# Side-chain replacements in a minibinder against chaperone NapD

The target is the chaperone NapD from Pseudomonadota.

Target sequence: MTAHPPRDELHIASLVVQHRADAGPALEALAAELPGLEIAMGDATRSVLLQESPGTRELMDSVDRLRELPGVLNVNLVYHHAEPRQDLEQPLQPETGAGT

Starting minibinder sequence: HNYSPAEKRELRRELRATARRYAVLKAEYGAFIDEYGDPDAPEARRLRRQIREASERAERIHRMLN

The predicted pose of the binder on its target:
């Protein structure tokens, strides 16, 4: 995989990973291996990961790697924001409750 | 208002930190709704407030930079 020329973008994404209870060490190892990937929180079978990356390719590589781990059942990309590295161009949107 | 280059760098760092927190909160909210399905639960309401606060802070910083 060949890197692009200098990147001007910052991508910030969050992933929800559903997994068996024994997958924790594999998740930790992968987060330590891949630049910009970190475990933000989680419990025994569901973890939230944060990915920062210079582009979509790196994000999708992380998603693919996560899906390949033994014990991982599902990987959902919940939020993905991309903009020029200097600042965020789009406002963050608040959530609205469906039953309110 | 005119901010120095150093002040703008600090505002951009805060914007990035706010966007990171927003991303995690969005994932937390989605996971809660997937598991419990109750947007009126106290935890769901708290998460929505925290998401709104992050969104508003990011908007303020964005305006300060532009």
């Amino acid at each position: 995989m060949t890197a692009h020329p200098p990147r001007d973008e910052l991508h910030i994404a969050s992933l929800v990973v559903q997994h068996r209870a024994d997958a924790g060490p594999a998740l930790e190892a992968l987060a330590a291996e891949l630049p910009g990937l970190e475990i933000a929180m989680g419990d025994a079978t569901r973890s939230v990961l944060l990915q920062e990356s210079p582009g979509t390719r790196e994000l999708m590589d992380s998603v693919d790697r996560l899906r390949e781990l033994p014990g991982v059942l599902n990987v959902n990309l919940v939020y993905h924001h991309a903009e020029p590295r200097q600042d965020l161009e789009q406002p963050l949107q608040p959530e609205t409750g469906a039953g309110t | 208002h005119n901010y120095s280059p150093a002040e703008k760098r600090e505002l951009r760092r805060e914007l990035r930190a706010t966007a990171r927190r927003y991303a995690v909160l969005k994932a937390e909210y989605g996971a809660f709704i997937d598991e419990y399905g109750d947007p009126d639960a106290p935890e769901a309401r708290r998460l929505r407030r925290q998401i709104r606060e992050a969104s508003e802070r990011a908007e303020r910083i964005h305006r300060m930079l532009n």

All structures and effects on binding described here are computed predictions, and none has been measured.

## Round 1

Replacement of alanine 23 with serine, in the binder's first helix, is predicted to be harmless but brings no gain. Ala23 rests against target Tyr79 and makes a backbone hydrogen bond to target Ser14. Serine, only a hydroxyl larger, also bonds to Ser14, but the Tyr79 contact disappears and the binder sits differently. The starting design remains the current lead.

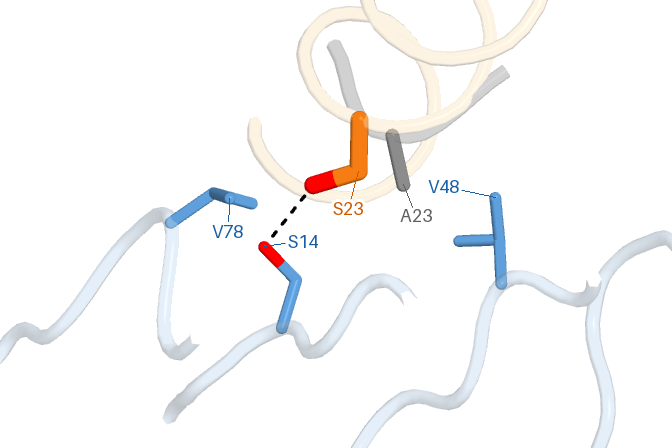
Alanine 23 to serine near target Ser14, Val48 and Val78, with the old binder laid onto the new pose; close-ups show old side chains in gray, new ones in orange and target residues in blue. Here and below, any dashes link polar atoms that lie close in one sampled model; the text follows the consensus of the predictions, so the two can differ.

## Round 2

Changing tyrosine 22 to lysine in the first helix raises predicted affinity greatly. Tyr22 touches target Tyr79, Leu92 and Gln93 and hydrogen-bonds to the Gln93 backbone, whereas Lys22 keeps only Tyr79. As the binder shifts, its Val24 gains target Met41 and its Ala27 loses target Val78. A long, flexible chain may suit the Tyr79 ring better than a second ring does, although the contacts alone do not explain so large a gain. This variant becomes the current lead.

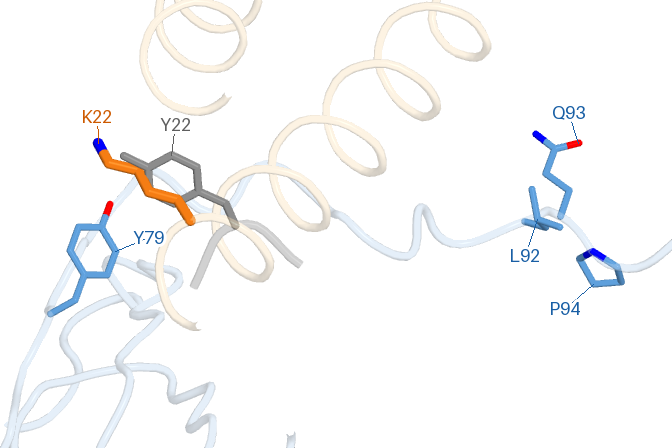
Tyrosine 22 to lysine, with target Tyr79, Leu92, Gln93 and Pro94.

## Round 3

With alanine 31 changed to arginine, late in the first helix, the design is predicted to bind worse. Ala31 touches target Arg46 and makes a backbone hydrogen bond to it. Arg31 trades these for contact with target Val16 and a salt bridge to target Asp43, while the binder moves and its Val24 leaves target Ala40. The new charge pair apparently fails to offset the losses, and the current lead stands.

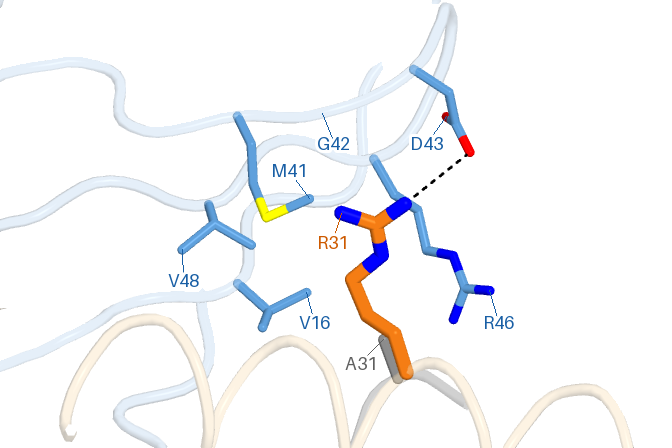
Alanine 31 to arginine, with target Val16, Met41, Asp43, Arg46 and Val48.

## Round 4

The replacement of alanine 23 with isoleucine is predicted to be very harmful. No reliable placement of the binder emerges, so new contacts cannot be assigned. Ala23 lies close enough to a target strand for a backbone hydrogen bond with Ser14, and such a tight approach probably accommodates alanine or serine but not a bulky, branched side chain. Alanine is retained.

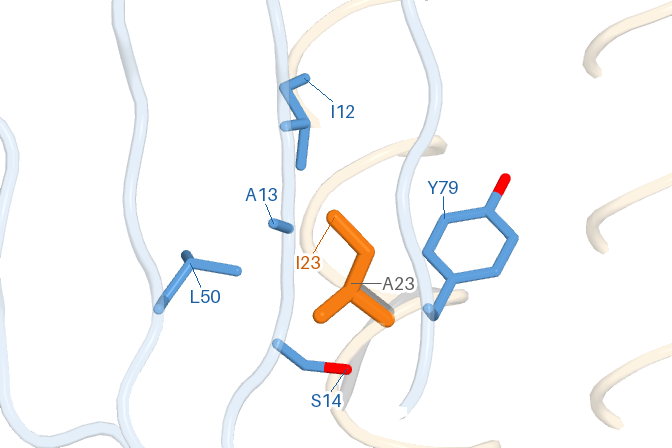
Alanine 23 to isoleucine, laid onto the earlier pose beside target Ile12, Ala13, Ser14, Leu50 and Tyr79.

## Round 5

Two first-helix replacements, arginine 20 to lysine and valine 24 to glutamate, together make predicted affinity fall sharply. In the current lead, Arg20 forms salt bridges with target Glu38 and Glu52 and lies against target Ile12 and Leu50, while Val24 meets target Ala40 and Met41. The variant has no dependable bound model and is set aside. Lysine may span the two carboxylates poorly, and glutamate may put a charge on a nonpolar patch, but the effects cannot be separated.

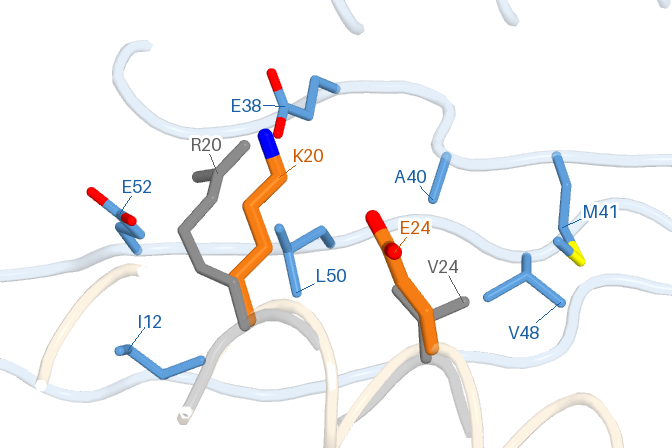
Arginine 20 to lysine and valine 24 to glutamate, laid onto the earlier pose with target Ile12, Glu38, Ala40, Met41, Leu50 and Glu52.

## Round 6

Changing arginine 12 to leucine and lysine 26 to isoleucine, both in the first helix, is predicted to destabilize the complex severely. Binder Arg12 hydrogen-bonds to Gln86 in a target loop and touches target Leu88, and binder Lys26 leans on target Tyr79. A leucine side chain cannot make those hydrogen bonds, but the variant's position is too uncertain to interpret and either replacement could be responsible. Neither is kept.

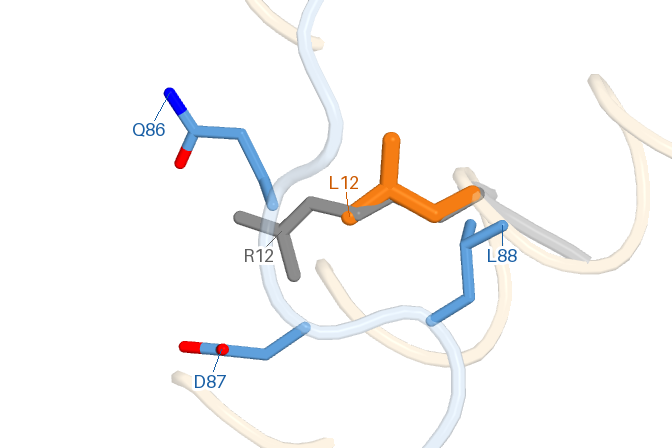
Arginine 12 to leucine, laid onto the earlier pose near target Gln86, Asp87 and Leu88.

## Round 7

Predicted affinity falls on changing histidine 62 to threonine in the binder's second helix. His62 hydrogen-bonds to target Glu83, whereas Thr62 finds no lasting partner and the binder shifts. Threonine is probably too short to reach the carboxylate. The current lead keeps histidine.

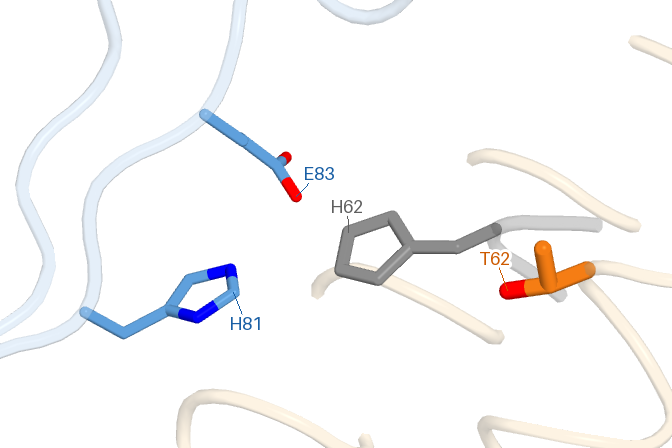
Histidine 62 to threonine, with target His81 and Glu83.

## Round 8

A variant combining lysine 22 to asparagine with lysine 26 to tryptophan is predicted to bind far worse. Both lysines lie against target Tyr79, but Asn22 only grazes target Val78 and Tyr79, and Trp26 settles on Val78. The binder shifts, so that its Arg12 gives up packing against target Gln86 and pairs with target Glu83, and its Arg20 leaves target Ile12. Poorer packing around Tyr79 is a plausible cause, though neither replacement is tested alone. Both lysines stay.

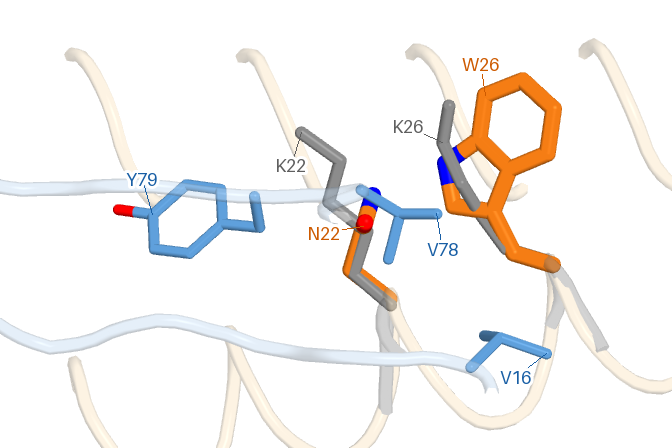
Lysine 22 to asparagine and lysine 26 to tryptophan near target Val16, Val78 and Tyr79, with the old binder laid onto the new pose.

## Round 9

Alanine 19 to leucine, together with alanine 31 to arginine, is predicted to be helpful. Midway along the first helix, Ala19 scarcely reaches target Ile12 and Tyr79, whereas Leu19 fits against target Ile12 and His81. Arg31 here touches target Val16 and Arg46 and hydrogen-bonds to the Arg46 backbone. A shift separates binder Arg16 from target Leu10 and binder Val24 from target Met41.

Because Arg31 alone is predicted to be harmful in round 3, the gain points to leucine, which probably fills space that alanine leaves empty. Both replacements enter the current lead.

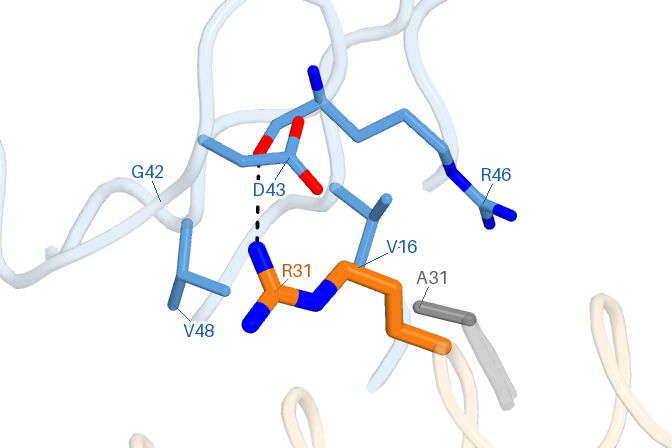
Alanine 31 to arginine, with target Val16, Gly42, Asp43, Arg46 and Val48.

## Round 10

Changing lysine 22 to valine lowers predicted affinity. Both binder residues touch target Tyr79, so the contacts do not explain the difference. Valine's short, branched side chain may cover the ring less well or suit the helix less. Lys22 is retained.

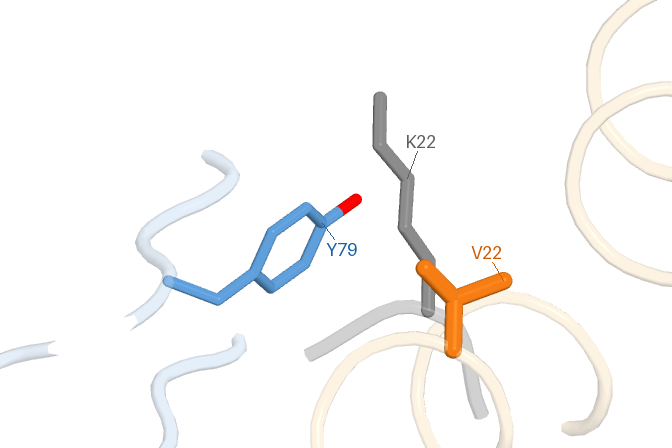
Lysine 22 to valine beside target Tyr79.

## Round 11

Predicted affinity is essentially unchanged by arginine 31 to serine. Binder Ser31 gives up arginine's packing against target Val16 and Arg46 but hydrogen-bonds to Arg46, partly through the backbone. The long side chain thus appears dispensable here. With no gain, the current lead keeps Arg31.

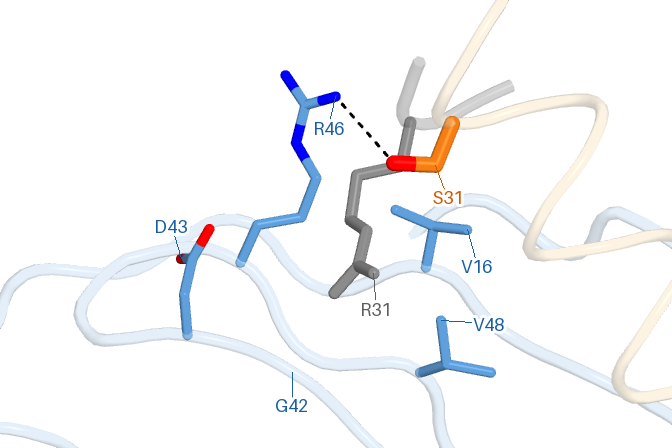
Arginine 31 to serine, with target Val16, Gly42, Asp43, Arg46 and Val48.

## Round 12

Arginine 31 to glutamine is predicted to be harmless. Glutamine preserves the contacts with target Val16 and Arg46 but lacks the hydrogen bond to the Arg46 backbone, and binder Arg12 picks up target Asp87. Neither that bond nor a positive charge at position 31 seems essential. The current lead is unchanged.

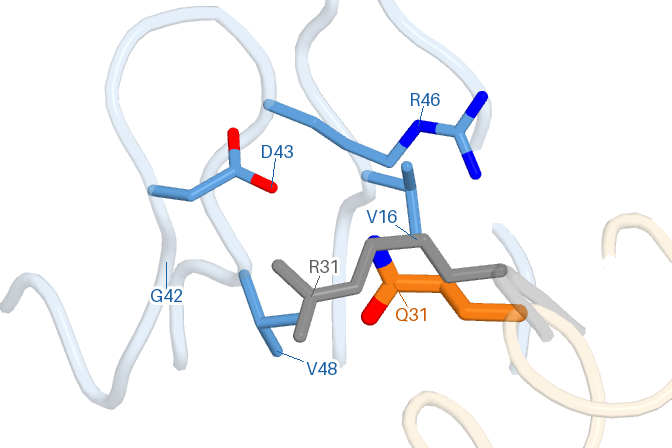
Arginine 31 to glutamine, with target Val16, Gly42, Asp43, Arg46 and Val48.

## Round 13

Changing glycine 30 to alanine in the first helix is predicted to stabilize the complex. Gly30 has no persistent contact with the target, whereas Ala30 meets target Val78, and binder Val24 gains target Leu50. The added methyl group probably contributes nonpolar packing, and alanine also favors a helix more than glycine does. The variant becomes the current lead.

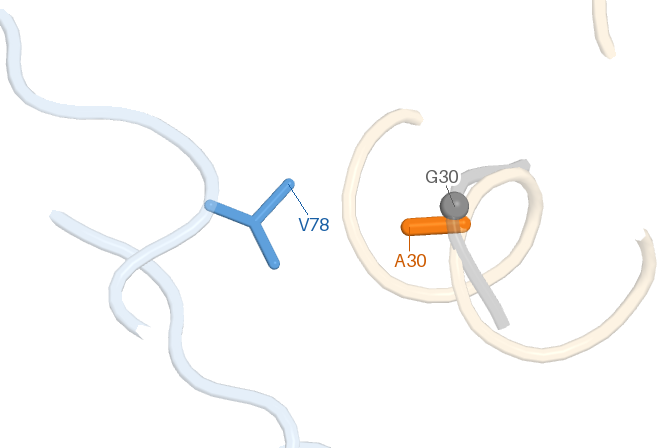
Glycine 30 to alanine beside target Val78.

## Round 14

With leucine 19 changed to serine, the design is predicted to bind worse. Leu19 lies against target Ile12 and His81, but the small, polar serine only brushes Ile12. Packing is also lost between binder Arg16 and target Glu52, and between binder Val24 and target Leu50. This supports the inference that position 19 benefits from nonpolar bulk, and leucine stays.

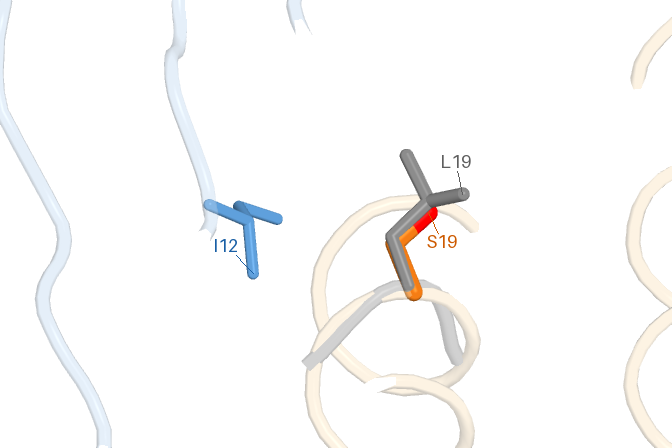
Leucine 19 to serine near target Ile12, with the old binder laid onto the new pose.

## Round 15

Arginine 13 to lysine and valine 24 to tryptophan, both in the first helix, are together predicted to be very harmful. Neither residue at position 13 engages the target consistently. Val24 sits among target Ala40, Met41 and Leu50, whereas Trp24 lies against target Met41, Gly42, Asp43 and Val48, with the binder in a different orientation. The indole is probably too large for the valine's site, although an effect of Lys13 is not excluded. The current lead stands.

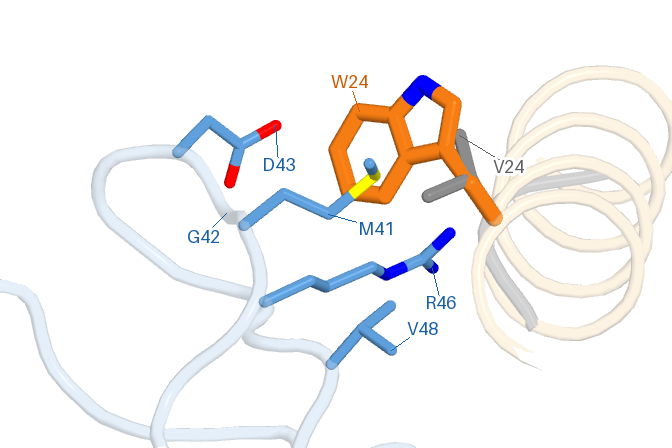
Valine 24 to tryptophan near target Met41, Gly42, Asp43, Arg46 and Val48, with the old binder laid onto the new pose.

## Round 16

Combining leucine 19 to proline with lysine 26 to threonine makes predicted affinity fall steeply. Pro19 still touches target Ile12 and His81, but Thr26 loses target Tyr79 and hardly reaches target Val78. The binder shifts, breaking the salt bridge between its Arg16 and target Glu52 while its Arg31 gains one with target Asp43. Proline lacks a backbone amide hydrogen and may distort the helix, but the loss at position 26 may matter too. Neither replacement is carried forward.

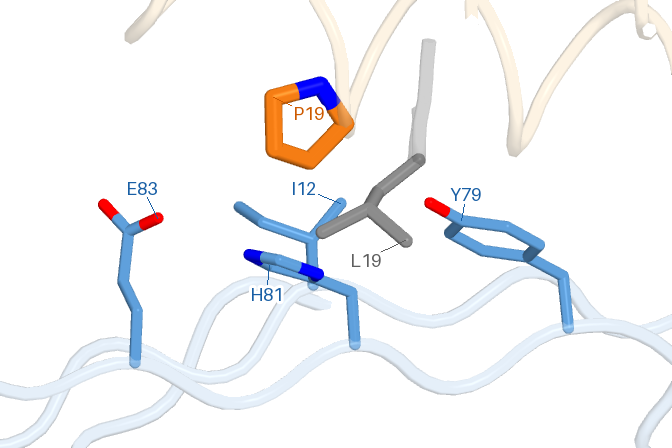
Leucine 19 to proline, with target Ile12, Tyr79, His81 and Glu83.

## Round 17

Changing glutamate 35 to arginine, near the end of the first helix, leaves predicted affinity about the same. Glu35 only skims target Arg46. Arg35 forms a salt bridge with target Asp43 and a hydrogen bond with target Thr45, but also brings its positive charge close to Arg46. Attraction and repulsion may roughly cancel, and the current lead keeps glutamate.

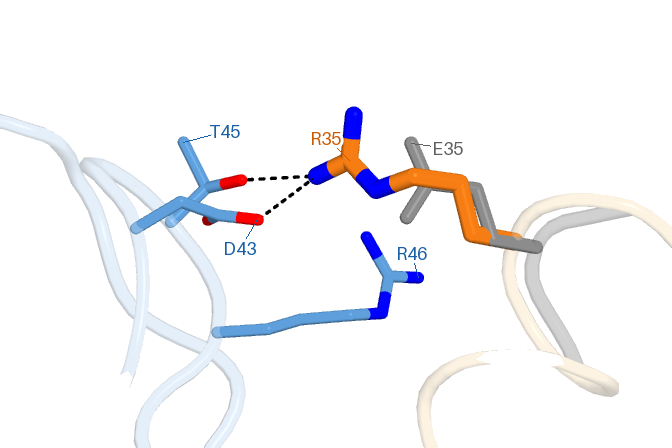
Glutamate 35 to arginine, with target Asp43, Thr45 and Arg46.

## Round 18

Alanine 30 to leucine is predicted to destabilize the complex. Leucine touches target Val78 as alanine does, but gains no other partner, and the binder shifts. Taken with the glycine result, this suggests room for a methyl group and little more. Ala30 is retained.

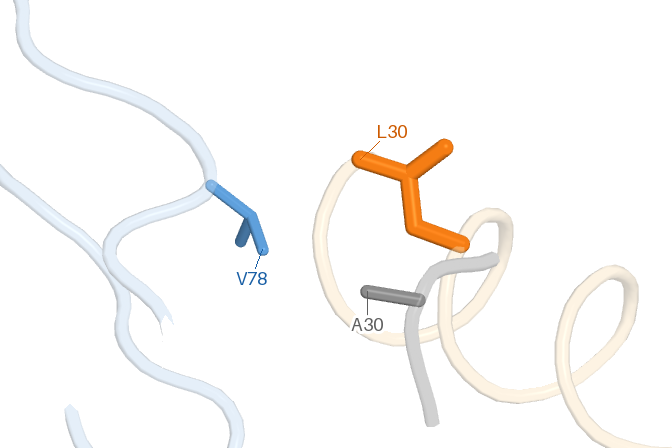
Alanine 30 to leucine beside target Val78.

## Final design

The best design is the lead from round 13, which carries alanine 19 to leucine, tyrosine 22 to lysine, glycine 30 to alanine and alanine 31 to arginine. It is predicted to bind far better than the starting design, and its interface is modelled with confidence.

Final sequence: HNYSPAEKRELRRELRATLRRKAVLKAEYARFIDEYGDPDAPEARRLRRQIREASERAERIHRMLN

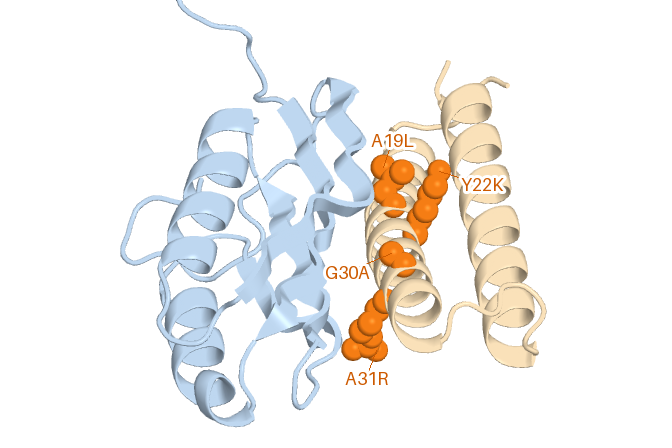
The whole final complex, with the target in pale blue, the binder in pale orange and side chains that differ from the start as orange spheres.

## What NapD wants from a binder

The predictions favor a helix laid across the target's strands, with side chains closely matched to the available space. Binder position 19 does best with leucine against target Ile12 and His81. Small residues suit position 23, beside target Ser14 and Tyr79, and alanine suits position 30, against target Val78. Lysine is the preferred residue among those tried at position 22, next to target Tyr79, and on the second helix the predictions favor His62, which reaches target Glu83.

The favored design also keeps Val24 on the nonpolar patch of target Ala40, Met41 and Leu50, Lys26 on target Tyr79, Arg12 on target Gln86, and Arg20 paired with target Glu38 and Glu52. These preferences are less certain because each position is altered only alongside another. Binder Arg16, which also pairs with Glu52, is never replaced.

Binder position 31 accepts arginine, serine or glutamine once Leu19 is present, and position 35 accepts either charge, so a salt bridge to target Asp43 offers no evident predicted advantage. The predictions argue against bulky residues at positions 23 and 30 and against shortening the side chains at 19, 22 or 62. More tentatively, they disfavor a charge or large ring at 24, loss of Lys26, and proline within the binding helix.